A methionine, set beside a glycine in a loop, is the landmark of this site on a bacterial AbiV family abortive infection protein. The site also includes helices bearing aromatic and acidic side chains.

Target sequence: MDVFEFILGMARTDENLIRSAEELDKAIDHIVSLIQDACTLYFAAGYPSSAFLSITACEEVVKAHIGSFTDGKHPEKEGRNVFRDHKTKHAMAALPTVPMGQRLEDVLGKEELRRVMNMAQNAGFVQARENALYFQREKGSLVIPSEKIDKKLARSLALFAIEVFDDALVGMTNHSYEMGNITDALFEQIKNT

Starting minibinder, 86 residues: MSEEELVELDLEDYLVSYVVSDDPDPPDGVIGILIVRYEDEDGEPRELDFEVVRRHGKLRVRAPPDYPDDPDAELYDALTEFARSL

In silico complex, binder last:
């Protein structure tokens, strides 16, 4: 399942609805906690675990952003087509083609940014999550997460998660700007490695 | 501040205007204000002032401290797209 199908799936359910600024700020606190933990693990050389949390943070950002598209104006329509079309339209706009800030490209370079974006678009994040958690047999050899996820990839994914959070959520509430200060500091710390 | 100019957004419930800041060195990177007017559930006129800010090399919007308890992501995304066009 690629990221496009993942986003569309989330747009079709009411269980992810964000119903207030207070709920959005709660989701933001959760996402920032995931990013902080990913960075902590990265600095401790726990690259697979850091990558897992970075990917999870990206998914939670998309979930929170899509969940904020409910205004309650059309919830009772039979079949919920109006509500789902609205969320589908915005989910499509929130695909990994969300304008990546120049900050991320300046740090990663075009080739590495393309690699990370391809992972996000081509279900590579799903595979990277699995690779970060489980040993697997490949071509007769047992392979563990530390053999698949190195420092470079973990760094790129942590920076990507911070940028996704900044692009999608920072600015939606006053609290989100305060949290953006925390993630800005984390971005600077990671980029210097 | 310059005079208020109407902004054509495809939003049914909101009347949106933009005021360009004339501050040559704006605080916090604020370059203008998007003024969003609507009627609340009781029919009372409401106004929200979203700041247009330069952040990390691009133009973004910042929600006001009194943003409604029921955030409208469609409004926010439309304002953000307008800000990016500046």
């Amino acid at each position: 399942m690629d990221v496009f199908e993942f986003i569309l799936g989330m747009a079709r359910t009411d269980e992810n609805l964000i119903r207030s600024a207070e709920e959005l700020d709660k989701a933001i606190d959760h996402i920032v906690s995931l990013i902080q933990d990913a960075c902590t693990l990265y600095f401790a050389a726990g690259y697979p675990s850091s990558a897992f949390l970075s990917i999870t943070a990206c998914e939670e950002v998309v979930k929170a952003h899509i969940g904020s598209f409910t205004d309650g104006k059309h919830p009772e329509k039979e079949g919920r087509n109006v509500f789902r079309d609205h969320k589908t339209k915005h989910a499509m706009a929130a695909l990994p083609t969300v304008p990546m800030g120049q900050r991320l490209e300046d740090v990663l370079g075009k080739e590495e940014l393309r690699r990370v974006m391809n992972m996000a678009q081509n279900a590579g994040f799903v595979q990277a999550r699995e690779n970060a958690l489980y040993f697997q047999r490949e071509k007769g050899s047992l392979v563990i997460p530390s053999e698949k996820i190195d420092k470079k990839l973990a760094r790129s994914l942590a920076l990507f998660a911070i940028e996704v959070f900044d692009d999608a959520l920072v600015g939606m509430t006053n609290h989100s700007y305060e949290m953006g200060n925390i993630t800005d500091a984390l971005f600077e710390q990671i980029k210097n490695t | 501040m310059s005079e208020e100019e109407l902004v054509e957004l495809d939003l049914e419930d909101y009347l949106v205007s933009y005021v360009v800041s004339d501050d040559p060195d704006p605080p916090d990177g604020v370059i203008g204000i998007l003024i969003v007017r609507y009627e609340d559930e009781d029919g009372e006129p409401r106004e929200l002032d979203f700041e247009v800010v330069r952040r990390h090399g691009k133009l973004r919007v910042r929600a006001p401290p009194d943003y409604p308890d029921d955030p409208d992501a469609e409004l926010y995304d439309a304002l953000t797209e307008f800000a990016r066009s500046l």

Every structure and every verdict on binding here comes from computation rather than experiment. Each round changes the binder and compares it with the reference, the best design so far.

## Round 1

What happens when R60L, in strand 4, is paired with the loop change P71F?

Result: The pair comes out ahead in the prediction and becomes the reference. Binder Leu60 gives up arginine's backbone hydrogen bonds and salt bridge to target Asp166, resting instead against Tyr177. Phe71 keeps proline's contacts with target Ser20 and Ala21 and adds Leu24, Ser68 and Met172. Broader nonpolar contact probably helps, though neither change can be credited alone.

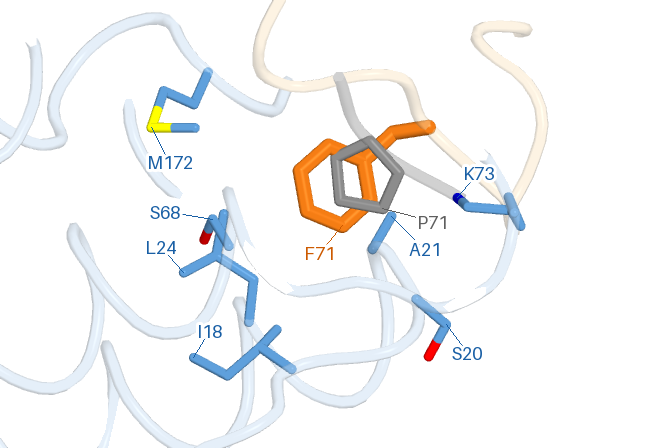
P71F, with the old side chain gray, the new one orange and target residues, including Leu24, Ser68 and Met172, blue. Dashes in these pictures mark polar contacts in a single prediction; the text counts only contacts that most of the models share.

## Round 2

How does D77F, in helix 1, fare?

Result: Computed binding holds about level, so the reference stays. Binder Phe77 still touches target His90, but trades aspartate's hydrogen bond to it and contact with Phe69 for contact with Lys89. The gains and losses may cancel.

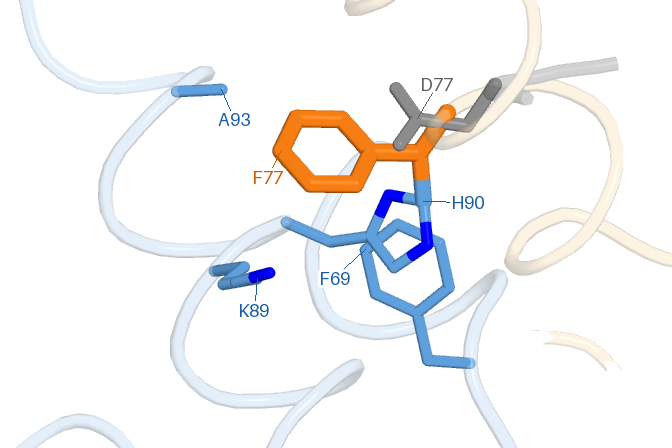
D77F beside target Phe69, Lys89 and His90.

## Round 3

What does R62I do in strand 4?

Result: Computed binding goes up, and the change is kept. Binder Ile62 loses arginine's hydrogen bond to target Asn174 but still lies against Tyr177. Nearby, binder Ala63 and Pro65 pick up contacts with Asn174, and Leu60 reaches target Val170. A compact hydrophobic side chain may let this stretch settle more snugly.

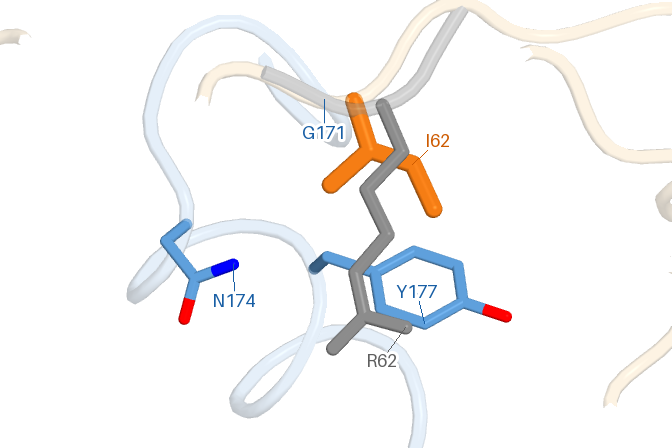
R62I with target Gly171, Asn174 and Tyr177.

## Round 4

Y76L replaces a ring in helix 1 with a branched chain. What follows?

Result: The variant is a far poorer predicted binder and is dropped. Binder Tyr76 lies over target Gly171 and Met172 and hydrogen-bonds to their backbone, whereas leucine only touches Met172. Binder Leu60 also loses contact with target Val170 and Tyr177. Glycine leaves the backbone exposed, which plausibly suits a flat ring.

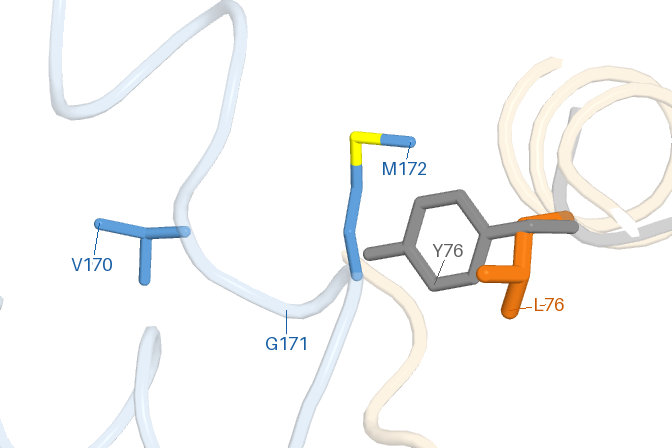
Y76L near target Val170, Gly171 and Met172.

## Round 5

What comes of reversing a charge in helix 1 with D77R?

Result: The prediction hardly moves, and the reference keeps Asp77. Both side chains lean on target Phe69 without forming a salt bridge, suggesting that charge matters little here.

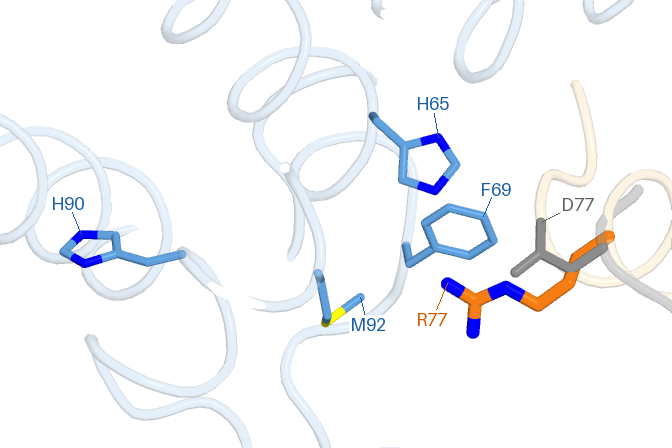
D77R among target His65, Phe69 and His90.

## Round 6

How does the loop after strand 4 respond to A63P?

Result: Computed binding goes down sharply, so the binder keeps Ala63. Proline preserves the contacts with target Thr173 and Asn174 but loses the backbone-to-backbone hydrogen bond with Gly171. The likely cause is that proline has no amide hydrogen to donate, though its rigidity may also contribute.

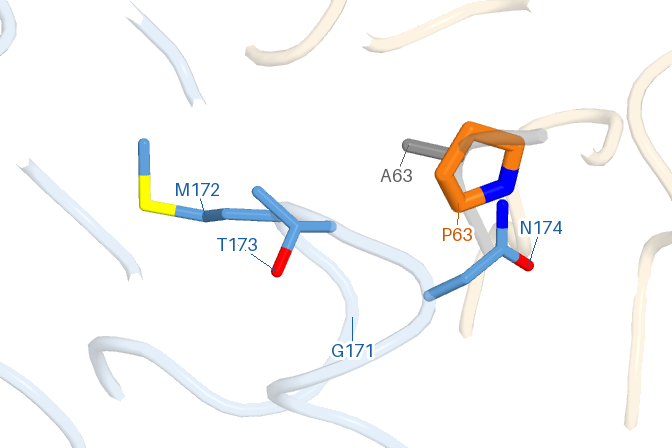
A63P alongside target Gly171, Thr173 and Asn174.

## Round 7

Where does the combination of R55K, in strand 3, and F71W land?

Result: It roughly ties in the prediction, and neither change is kept. Binder Lys55 retains the salt bridge to target Asp184 but loses Asp166 and Gly180. Trp71 touches the same target residues as phenylalanine except Met172. Preserving a positive charge and an aromatic ring seems sufficient, although the separate effects are unknown.

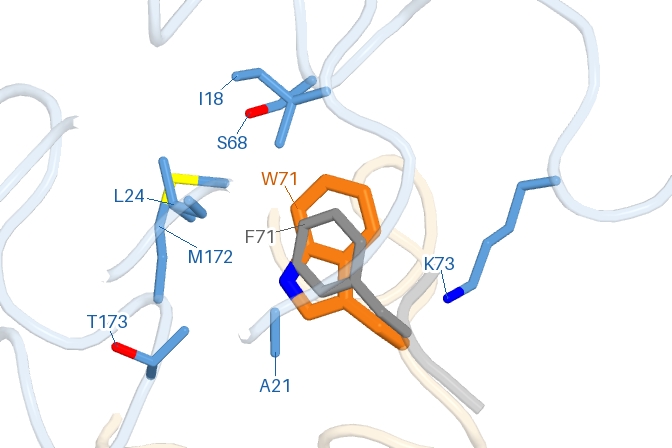
F71W with target Ala21, Leu24, Ser68 and Met172.

## Round 8

Y76R puts a long, charged side chain in helix 1. What is the effect?

Result: This variant falls far behind in the prediction, and binder Tyr76 stays. Arginine still hydrogen-bonds to the backbone of target Gly171 and Met172 but, like leucine, no longer lies against Gly171. Binder Ala63 also loses its bond to that glycine. Together, the two replacements suggest that the ring's fit matters more than the hydroxyl's hydrogen bonds.

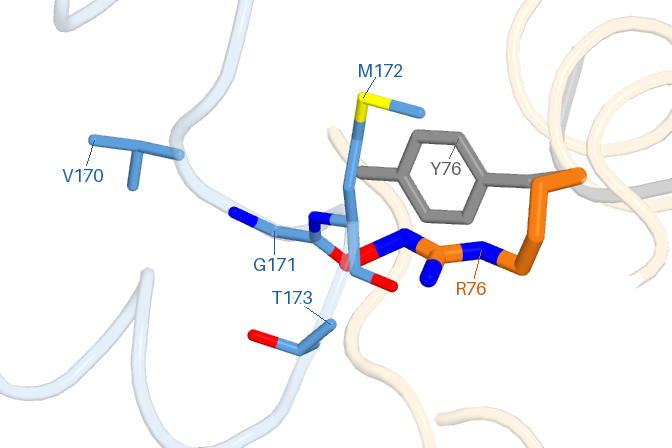
Y76R beside target Gly171, Met172 and Thr173.

## Round 9

What happens with K58V in strand 4?

Result: The change is expected to hurt greatly and is discarded. Binder Lys58 forms a salt bridge with target Asp167 and touches Met100, hydrogen-bonding to its backbone. The valine variant cannot be placed reliably on the target, so its contacts are unknown. Losing both charge and reach is a plausible explanation.

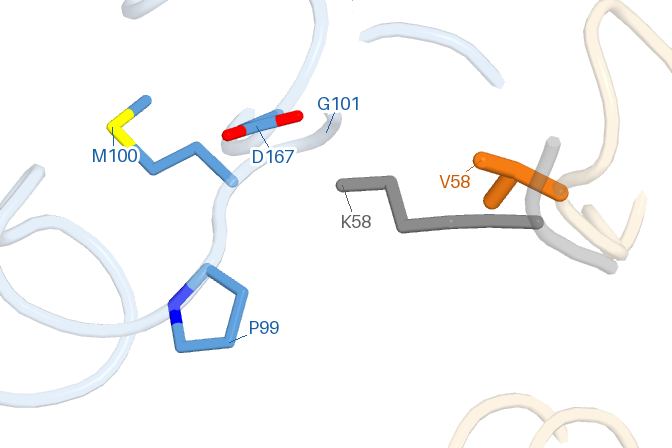
K58V, laid onto the reference's pose, near target Met100 and Asp167.

## Round 10

P68G makes a binder loop more flexible. How does it compare?

Result: The variant is a better predicted binder and takes over as the reference. Where binder Pro68 simply rests against target Ala21, Gly68 makes a backbone-to-backbone hydrogen bond with it. Glycine's freedom may let the loop adopt the geometry that bond requires.

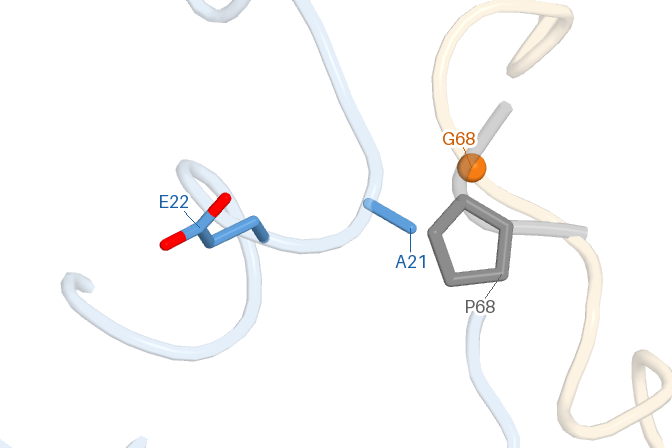
P68G next to target Ala21 and Glu22.

## Round 11

What does K58R do in strand 4?

Result: Predicted binding is essentially unchanged, so binder Lys58 remains. Arginine keeps the salt bridge to target Asp167 and adds a hydrogen bond to the Met100 backbone, which the current reference lacks. Set against valine, this suggests that either long, positive side chain serves.

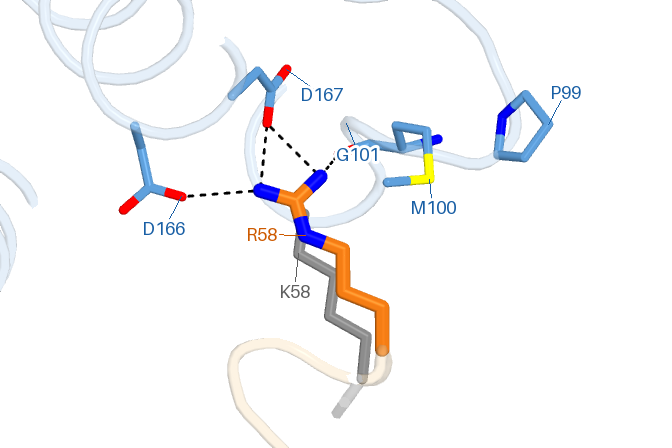
K58R with target Met100, Asp166 and Asp167.

## Round 12

How does R55D, a charge reversal in strand 3, turn out?

Result: It comes out behind in the prediction and is not kept. Binder Arg55 forms salt bridges with target Asp166 and Asp184, whereas aspartate brings a negative charge close to both, probably causing repulsion. Neighbouring binder His56 also loses its hydrogen bonds to target Arg103 and Asp184.

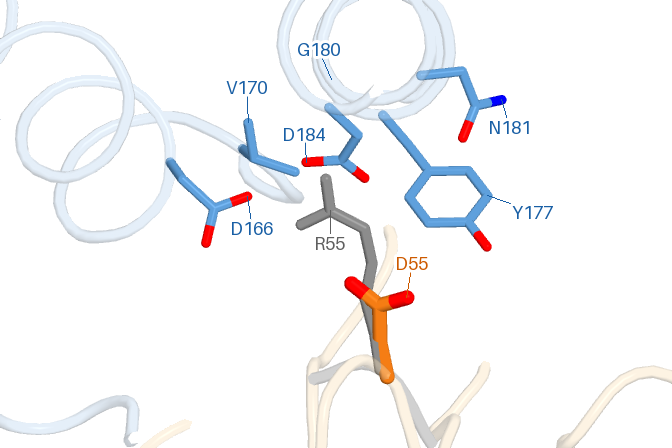
R55D near target Asp166, Gly180 and Asp184.

## Round 13

What does D77F do now that the binder carries Ile62 and Gly68?

Result: Once again the prediction is about even, and the reference stands. Binder Asp77 touches target Phe69 and His90, while phenylalanine touches only Phe69. This position appears to tolerate quite different side chains.

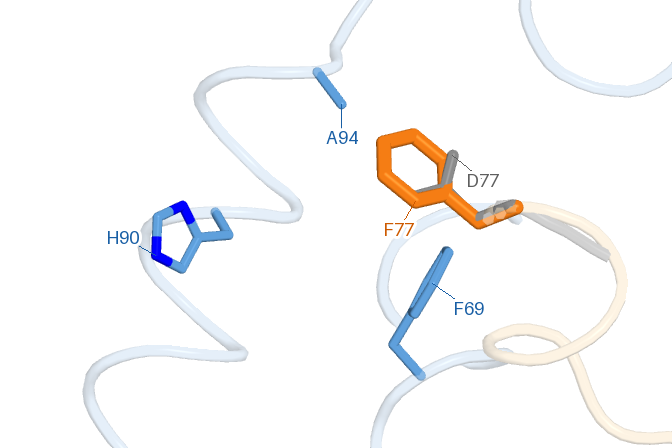
D77F with target Phe69, His90 and Ala94.

## Round 14

L60V and E74V place valines in strand 4 and helix 1. What is their joint effect?

Result: Computed binding stays much the same, and neither is carried forward. Binder Leu60 sits against target Val170 and Tyr177, but the shorter valine only grazes Val170 and Gly171. Binder Val74 keeps glutamate's contact with target Phe69 and adds His86. A loss at one position could mask a gain at the other, or both could be neutral.

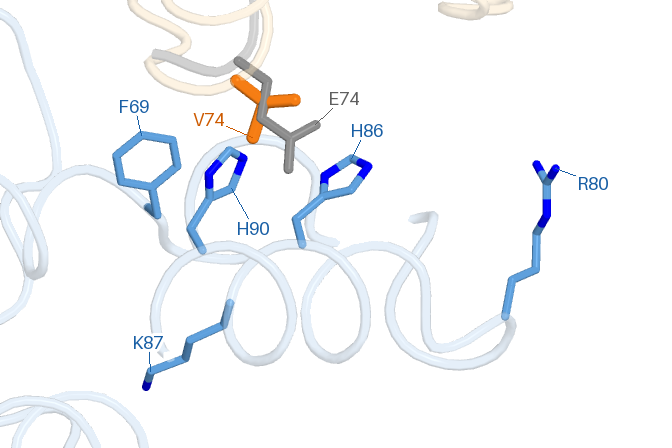
E74V among target Phe69, His86 and His90.

## Round 15

How does the loop change F71L fare?

Result: Computed binding goes down steeply, and the binder keeps Phe71. Leucine reaches target Ser20 and Leu24 but loses Ala21, Ser68 and Met172. The tryptophan variant also lacks the Met172 contact yet holds level, so broad coverage by an aromatic ring probably matters more than that one contact.

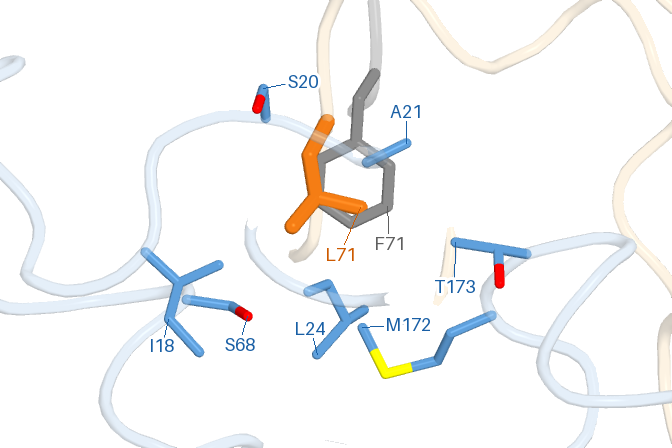
F71L with target Ser20, Ala21, Leu24, Ser68 and Met172.

## What the predictions favor

The best design is the reference from round 10. It carries R60L, R62I, P68G and P71F and is a far better predicted binder than the start, with a confidently modelled interface.

Final sequence: MSEEELVELDLEDYLVSYVVSDDPDPPDGVIGILIVRYEDEDGEPRELDFEVVRRHGKLLVIAPPDYGDDFDAELYDALTEFARSL

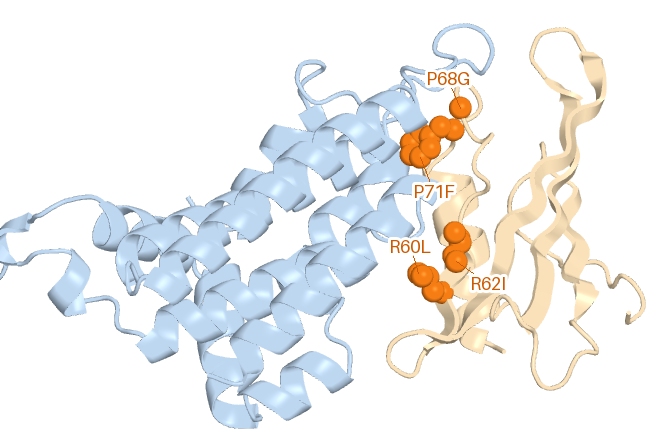
The final complex, with the target pale blue, the binder pale orange and side chains that differ from the start as orange spheres.

The predictions favor aromatic rings at binder positions 71 and 76: phenylalanine spanning the target patch around Ala21, Leu24 and Ser68, and tyrosine covering Gly171 and Met172. They also favor long, positive side chains at 55 and 58, facing target Asp166, Asp167 and Asp184. Against target Tyr177, isoleucine is preferred to arginine at 62, and leucine fits at 60, though its own contribution is never isolated.

The binder's backbone counts too, with Ala63 and Gly68 hydrogen-bonding to target Gly171 and Ala21, respectively. Position 77 offers no predicted gain from the replacements tried. The predictions argue against proline at 63 or 68, leucine in place of either ring, arginine at 76, valine at 58 and a negative charge at 55.